Client: How does a small protein grip a site that combines an exposed strand edge, greasy side chains and scattered charges? My target is an EAL domain-containing protein from Vibrio.

Target sequence: FNFYNSELHAELVKRQHLETFLKTQIESELVDVYFQPIIETRTGNVVKFEALARFYHENSEYSTQEMISIIEDLELIAALDDVVCQTALKQWSHLQKIYGENIGLSINRSLNTKLDSLQVLQRSLDLIKASDVNPKLVTIELTETAYFEQDEEHAFALEQIRQEGIQIAIDDFGTGYSSFSYLEEGQFDVLKIDRKV

Starting minibinder: MEIKEFRVLSMTLTREGDGWSVDAVLSPADDDDDSVVILKGDAEFNPNSLPSMDFRARIFNDDIVSEERDFRLVRDEDGDILVKVID

Consultant: The strand edge offers backbone hydrogen bonds, while the side chains around it need partners of suitable shape and polarity. Here the binder's first strand pairs with the target's stretch from Asp189 to Arg195, and other binder residues cover a nearby helix bearing Phe180 and Leu183. All the structures and binding effects we discuss are computed, not measured.

Client: What does T14I+L73Q+R75Y do? Binder Thr14 grazes the target's Asp189 and Val190, Leu73 rests on its Phe180, and Arg75 hydrogen-bonds to its Gly174 backbone.

Consultant: Predicted binding is about the same, so the starting design remains the current lead. All three new side chains only brush the target, and the Gly174 bond disappears. The contacts don't explain why that costs so little.

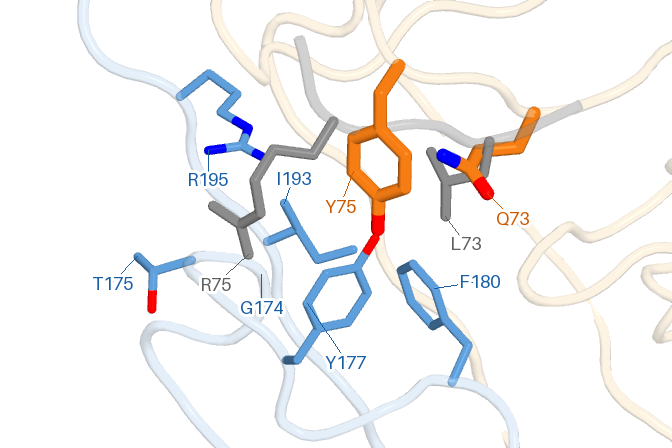
R75Y and L73Q near target Gly174 and Phe180, with old side chains gray, new ones orange and target residues blue. Only one of the repeated predictions is pictured each time, with dashes for its possible hydrogen bonds; some don't hold up in repeat predictions, and the text doesn't count them.

Client: And L9N+F60Y+I81F? Leu9 pairs by its backbone with target Arg195, Phe60 lies against target Arg42, and Ile81 against target Ile193.

Consultant: This mutant is predicted to bind better and becomes the current lead. Asn9 and Tyr60 keep the old contacts, while Phe81 adds the target's Phe173 and Gly174 to Ile193. The larger ring plausibly fills a hydrophobic space, though the three swaps share the credit.

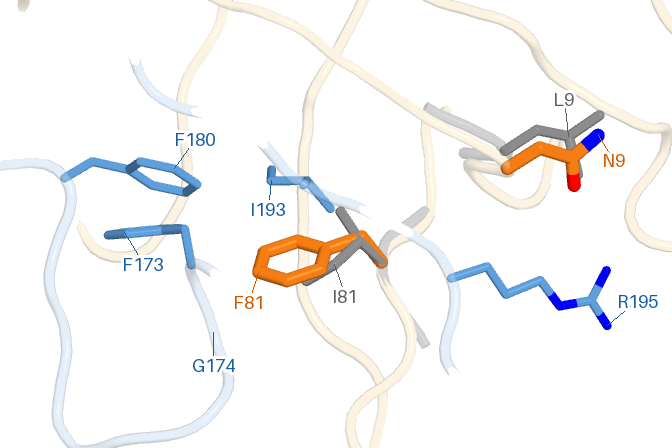
I81F and L9N with target Phe173, Gly174, Ile193 and Arg195.

Client: What about R15W+I38H? Arg15 sits near the target's like-charged Arg162, hydrogen-bonds to its Gly186 and Phe188 backbones and pairs with its Asp189. Ile38 touches target Thr41.

Consultant: Predicted binding is weaker. His38 still meets Thr41 and Trp15 still pairs with Asp189, but the bonds to Gly186 and Phe188 go. Arginine's reach to those backbone oxygens may be worth more than relief from charge repulsion.

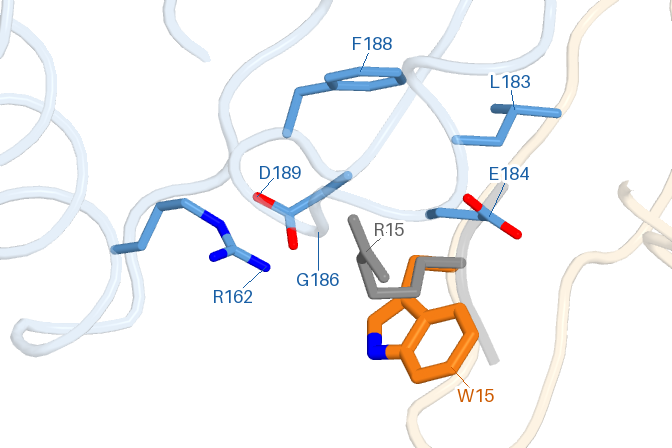
R15W beside target Arg162, Gly186, Phe188 and Asp189.

Client: How does R7Y+F45L+L73N fare? Arg7 is close to the target's positive Arg195, Phe45 spans its Phe180, Ser181, Leu183 and Glu184, and Leu73 contacts its Phe180.

Consultant: It is predicted to bind worse. Tyr7 settles against Arg195 and Asn73 stays on Phe180, but Leu45 reaches only Leu183 and Glu184. Reduced coverage of the helix is one possible cause.

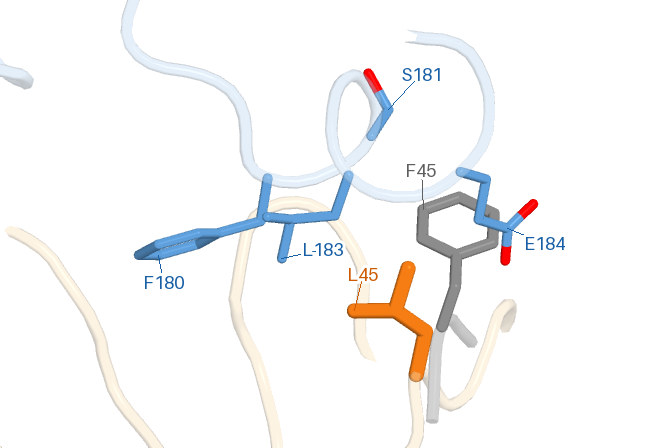
F45L against target Phe180, Ser181, Leu183 and Glu184.

Client: Consider R15Y+F45Y, changing the arginine that bonds to target Gly186 and Phe188 and the ring on the target helix.

Consultant: Predicted binding is weaker than the current lead's. Tyr15 loses both those bonds, and Tyr45 stays on the helix but leaves target Leu183. Either loss could matter.

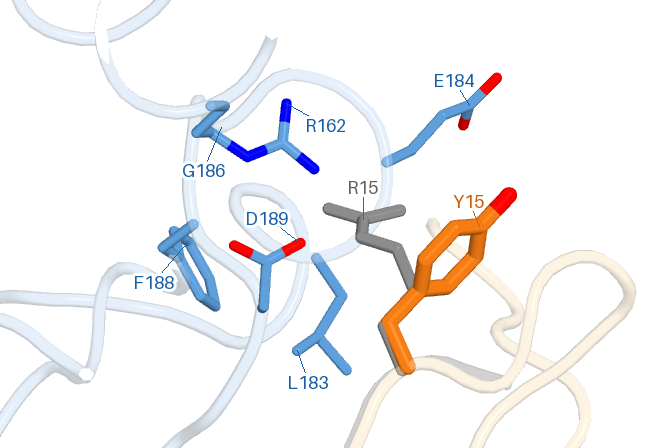
R15Y near target Gly186, Phe188 and Asp189.

Client: And R7K+R15N? The old arginines sit by the target's Arg195 and its Gly186 loop, respectively.

Consultant: This pair is predicted to bind worse. Lys7 hardly reaches Arg195, and Asn15 keeps the Asp189 pairing without bonding to Gly186 or Phe188. Tryptophan, tyrosine and asparagine all share that loss, which implicates Arg15, although none is changed alone.

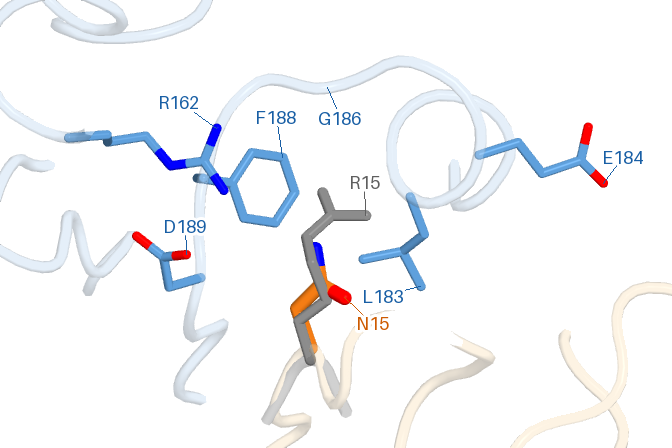
R15N with target Gly186, Phe188 and Asp189.

Client: What happens with V25I+R75K? Val25 skims target Thr41, while Arg75 lies on target Gly174 and bonds to its backbone.

Consultant: Predicted binding is stronger, and this becomes the current lead, carrying the earlier three swaps too. Ile25 still only skims Thr41, and Lys75 keeps the Gly174 bond. These near-identical contacts leave the gain unexplained.

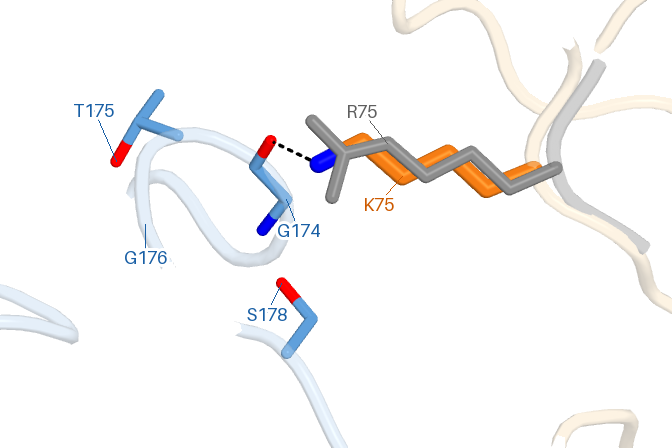
R75K beside target Gly174, Thr175, Gly176 and Ser178.

Client: How about R7Q+F45L? Arg7 still neighbors target Arg195, and Phe45 now covers target Ser181, Leu183 and Glu184.

Consultant: The mutant is predicted to bind worse. Gln7 replaces charge repulsion with a hydrogen bond to Arg195, but Leu45 misses Ser181, and binder Met53 loses target Leu183. Both Leu45 mutants suggest that the helix prefers a broader side chain, though both also change Arg7.

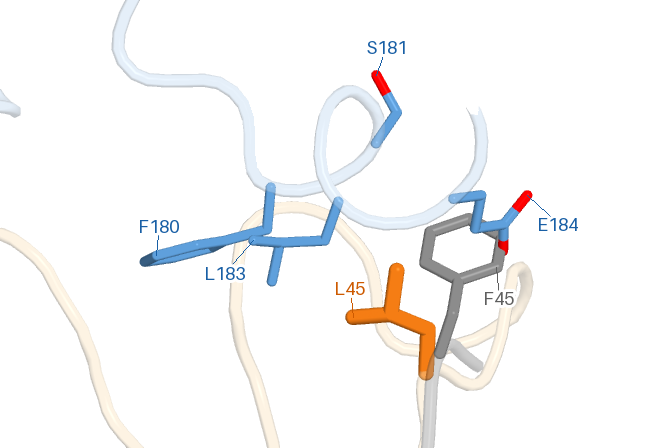
F45L with target Ser181, Leu183 and Glu184.

Client: Take L13R+L73N+K75M. Leu13 nestles against target Leu183 and Leu191, pairing with the latter's backbone. Leu73 touches target Phe180, and Lys75 bonds to target Gly174.

Consultant: Predicted binding is far weaker. Arg13 keeps Leu191 but loses Leu183, Asn73 leaves Phe180, and Met75 cannot donate the Gly174 bond. Binder Trp20 also loses Leu183. A charge among the leucines probably disrupts the hydrophobic center, with the other swaps perhaps adding to the damage.

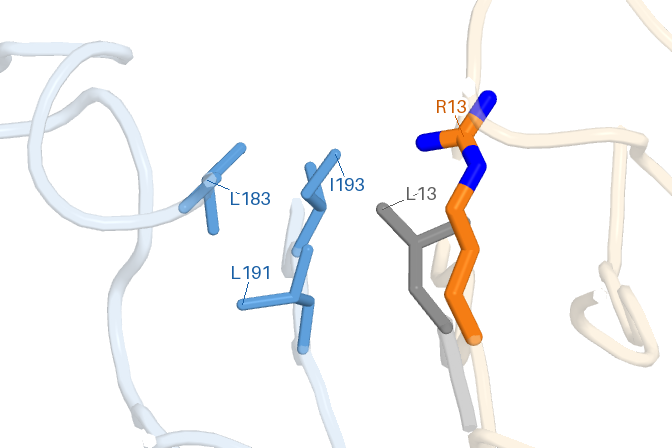
L13R among target Leu183, Leu191 and Ile193.

Client: What of S10Y+Y60H? Ser10 lightly touches target Ile193 and Asp194, and Tyr60 leans on target Arg42.

Consultant: Predicted binding is essentially unchanged, so neither swap is kept. Tyr10 lies across the target's Lys192 and Asp194, and His60 stays on Arg42. Extra contact with these charged side chains seems to offer little.

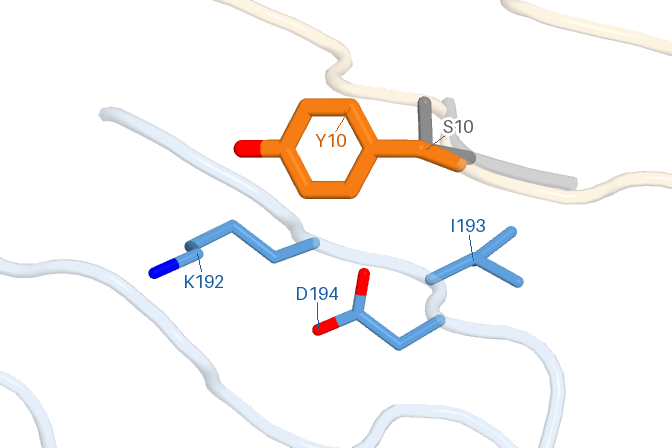
S10Y near target Lys192, Ile193 and Asp194.

Client: And L50R+S52A, in a binder loop? Leu50 covers target Phe180 and Ser181, and Ser52 grazes Phe180.

Consultant: It is predicted to bind worse. Ala52 still grazes Phe180, but Arg50 keeps only Ser181, and binder Phe45 loses target Ser181 and Glu184. Looser helix packing apparently outweighs a new salt bridge from binder Lys40 to target Glu40.

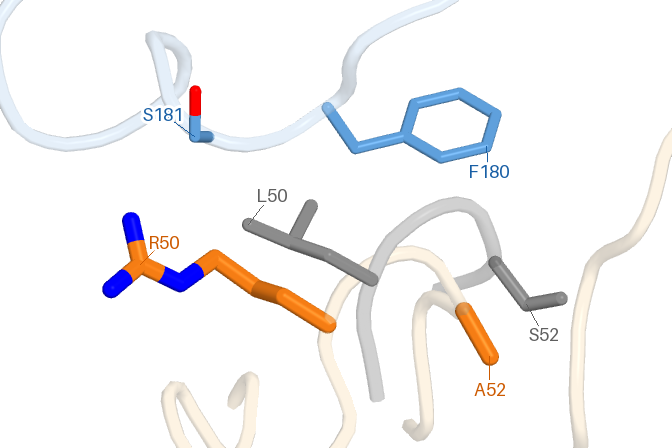
L50R and S52A beside target Phe180 and Ser181.

Client: What does W20F+I38L+L73R do? Trp20 contacts target Leu183, Phe188 and Asp189, and hydrogen-bonds to the Leu183 backbone. Ile38 meets target Thr41, and Leu73 target Phe180.

Consultant: This one is predicted to bind far worse, with no reliable bound arrangement from which to read contacts. Phenylalanine lacks tryptophan's ring NH and some of its bulk, and Arg73 brings charge to a greasy patch. Either explanation is conjecture.

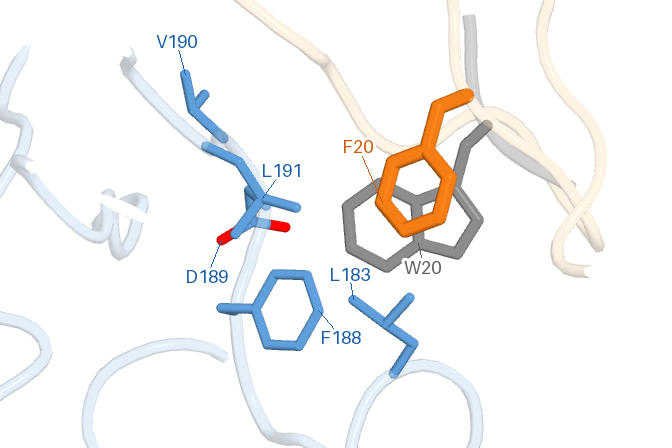
W20F with target Leu183, Phe188 and Asp189.

Client: How does M11F+Y60F+L73G compare? Met11 meets target Ile193 through both backbone and side chain, Tyr60 touches target Arg42, and Leu73 target Phe180.

Consultant: Predicted binding is much weaker. Phe11 and Phe60 keep their partners, but Gly73 scarcely reaches Phe180, and binder Trp20 and Phe45 each lose some contact. A rigid ring at 11 may crowd the interface, while glycine may leave a hole and loosen its strand.

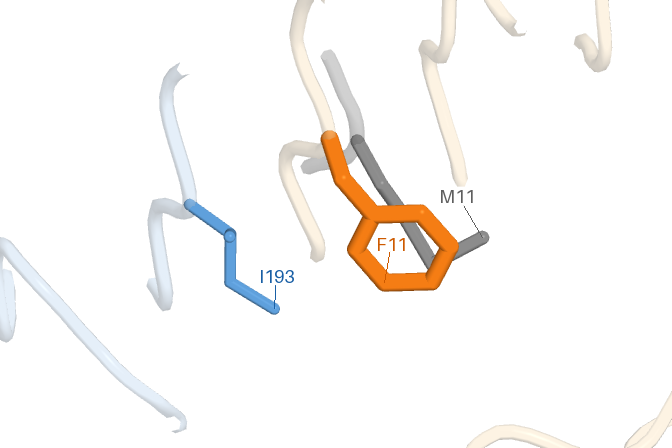
M11F against target Ile193.

Client: And L73M+F81E? Leu73 sits on target Phe180, and Phe81 now touches target Phe173, Gly174, Phe180 and Ile193.

Consultant: The mutant is predicted to bind worse. Met73 preserves its contact, whereas Glu81 retains only Ile193. A carboxylate is a poor partner for these nonpolar groups, which supports the inference that the ring at 81 is useful.

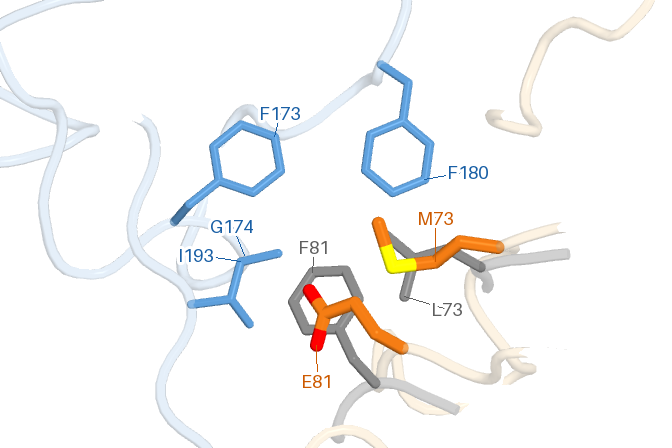
F81E and L73M with target Phe173, Gly174, Phe180 and Ile193.

Client: What about F45M+M53I+L73Y? Phe45 covers target Ser181, Leu183 and Glu184, Met53 bridges target Phe180 and Leu183, and Leu73 adjoins Phe180.

Consultant: Far weaker binding is predicted. Met45 makes only glancing contact, Ile53 has no lasting partner, and Tyr73 shifts to target Ile193. Together they probably strip away much of the grip on the helix.

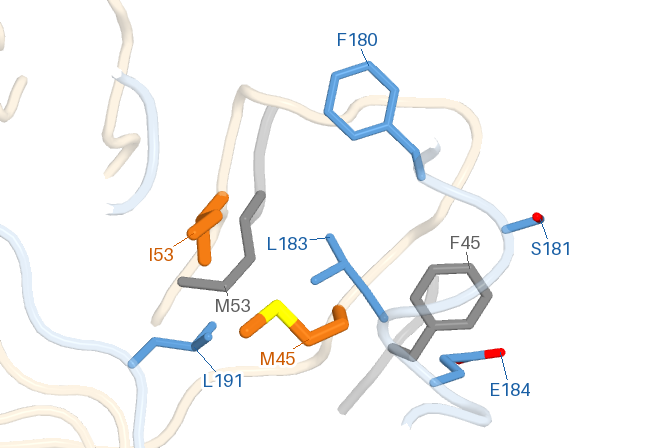
F45M and M53I near target Phe180, Leu183 and Glu184.

Client: And K40D+F45Y? Binder Lys40 lies against target Arg42, and Phe45 on target Ser181, Leu183 and Glu184.

Consultant: It is predicted to bind about equally well and is not adopted. Asp40 forms a salt bridge with Arg42, and Tyr45 keeps the same helix contacts. Tyrosine thus looks tolerable here, pointing to Arg15 as the likelier problem in R15Y+F45Y, unless the salt bridge masks a cost.

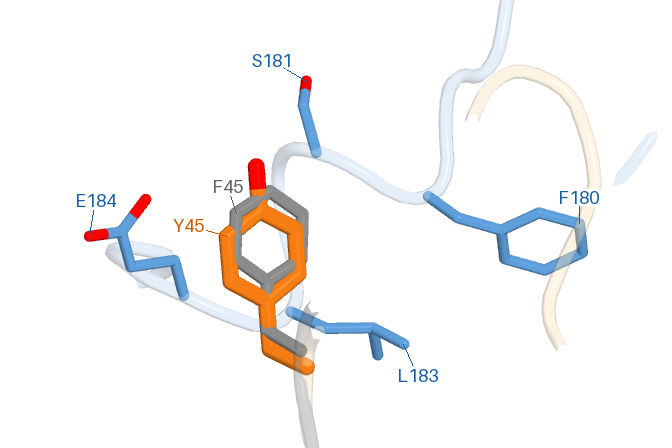
F45Y against target Ser181, Leu183 and Glu184.

Client: Which design comes out best overall?

Consultant: The one carrying L9N+V25I+F60Y+R75K+I81F. It is predicted to bind far better than the start, with a confidently modelled interface.

Final sequence: MEIKEFRVNSMTLTREGDGWSVDAILSPADDDDDSVVILKGDAEFNPNSLPSMDFRARIYNDDIVSEERDFRLVKDEDGDFLVKVID

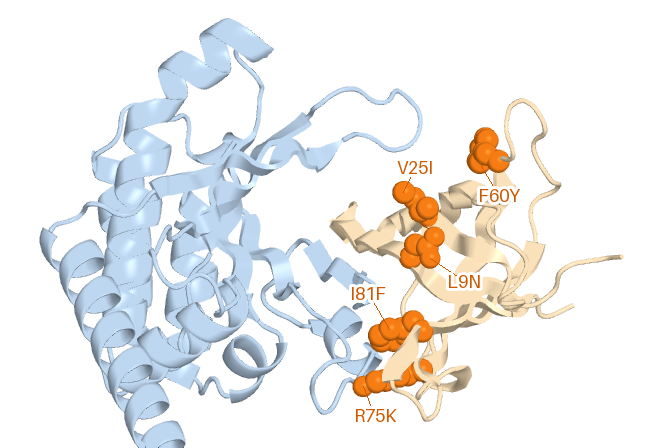
The final complex, with the target pale blue, the binder pale orange and side chains changed from the start as orange spheres.

Client: So what does this target want from a binder?

Consultant: The predictions favor backbone pairing from binder positions 9, 11, 13 and 15 to the target's Arg195, Ile193, Leu191 and Asp189. Around that, they favor hydrophobic side chains: Met11 on target Ile193, Leu13 on the target leucines, and Phe81 reaching target Phe173. The target helix appears best covered by a ring at 45, together with Leu50, Met53 and Leu73, although one mutant tolerates Gln73. Binder Arg15 and Trp20 supply hydrogen bonds to the target backbone, as does Lys75, whose bond seems less essential.

They disfavor charges at binder positions 13, 50 and 81, a ring-free side chain at 45, and replacing Arg15 or Trp20. Mutants that remove like charges or add contacts around the rim show no predicted gain. Since every mutant combines swaps, each of these preferences remains an inference.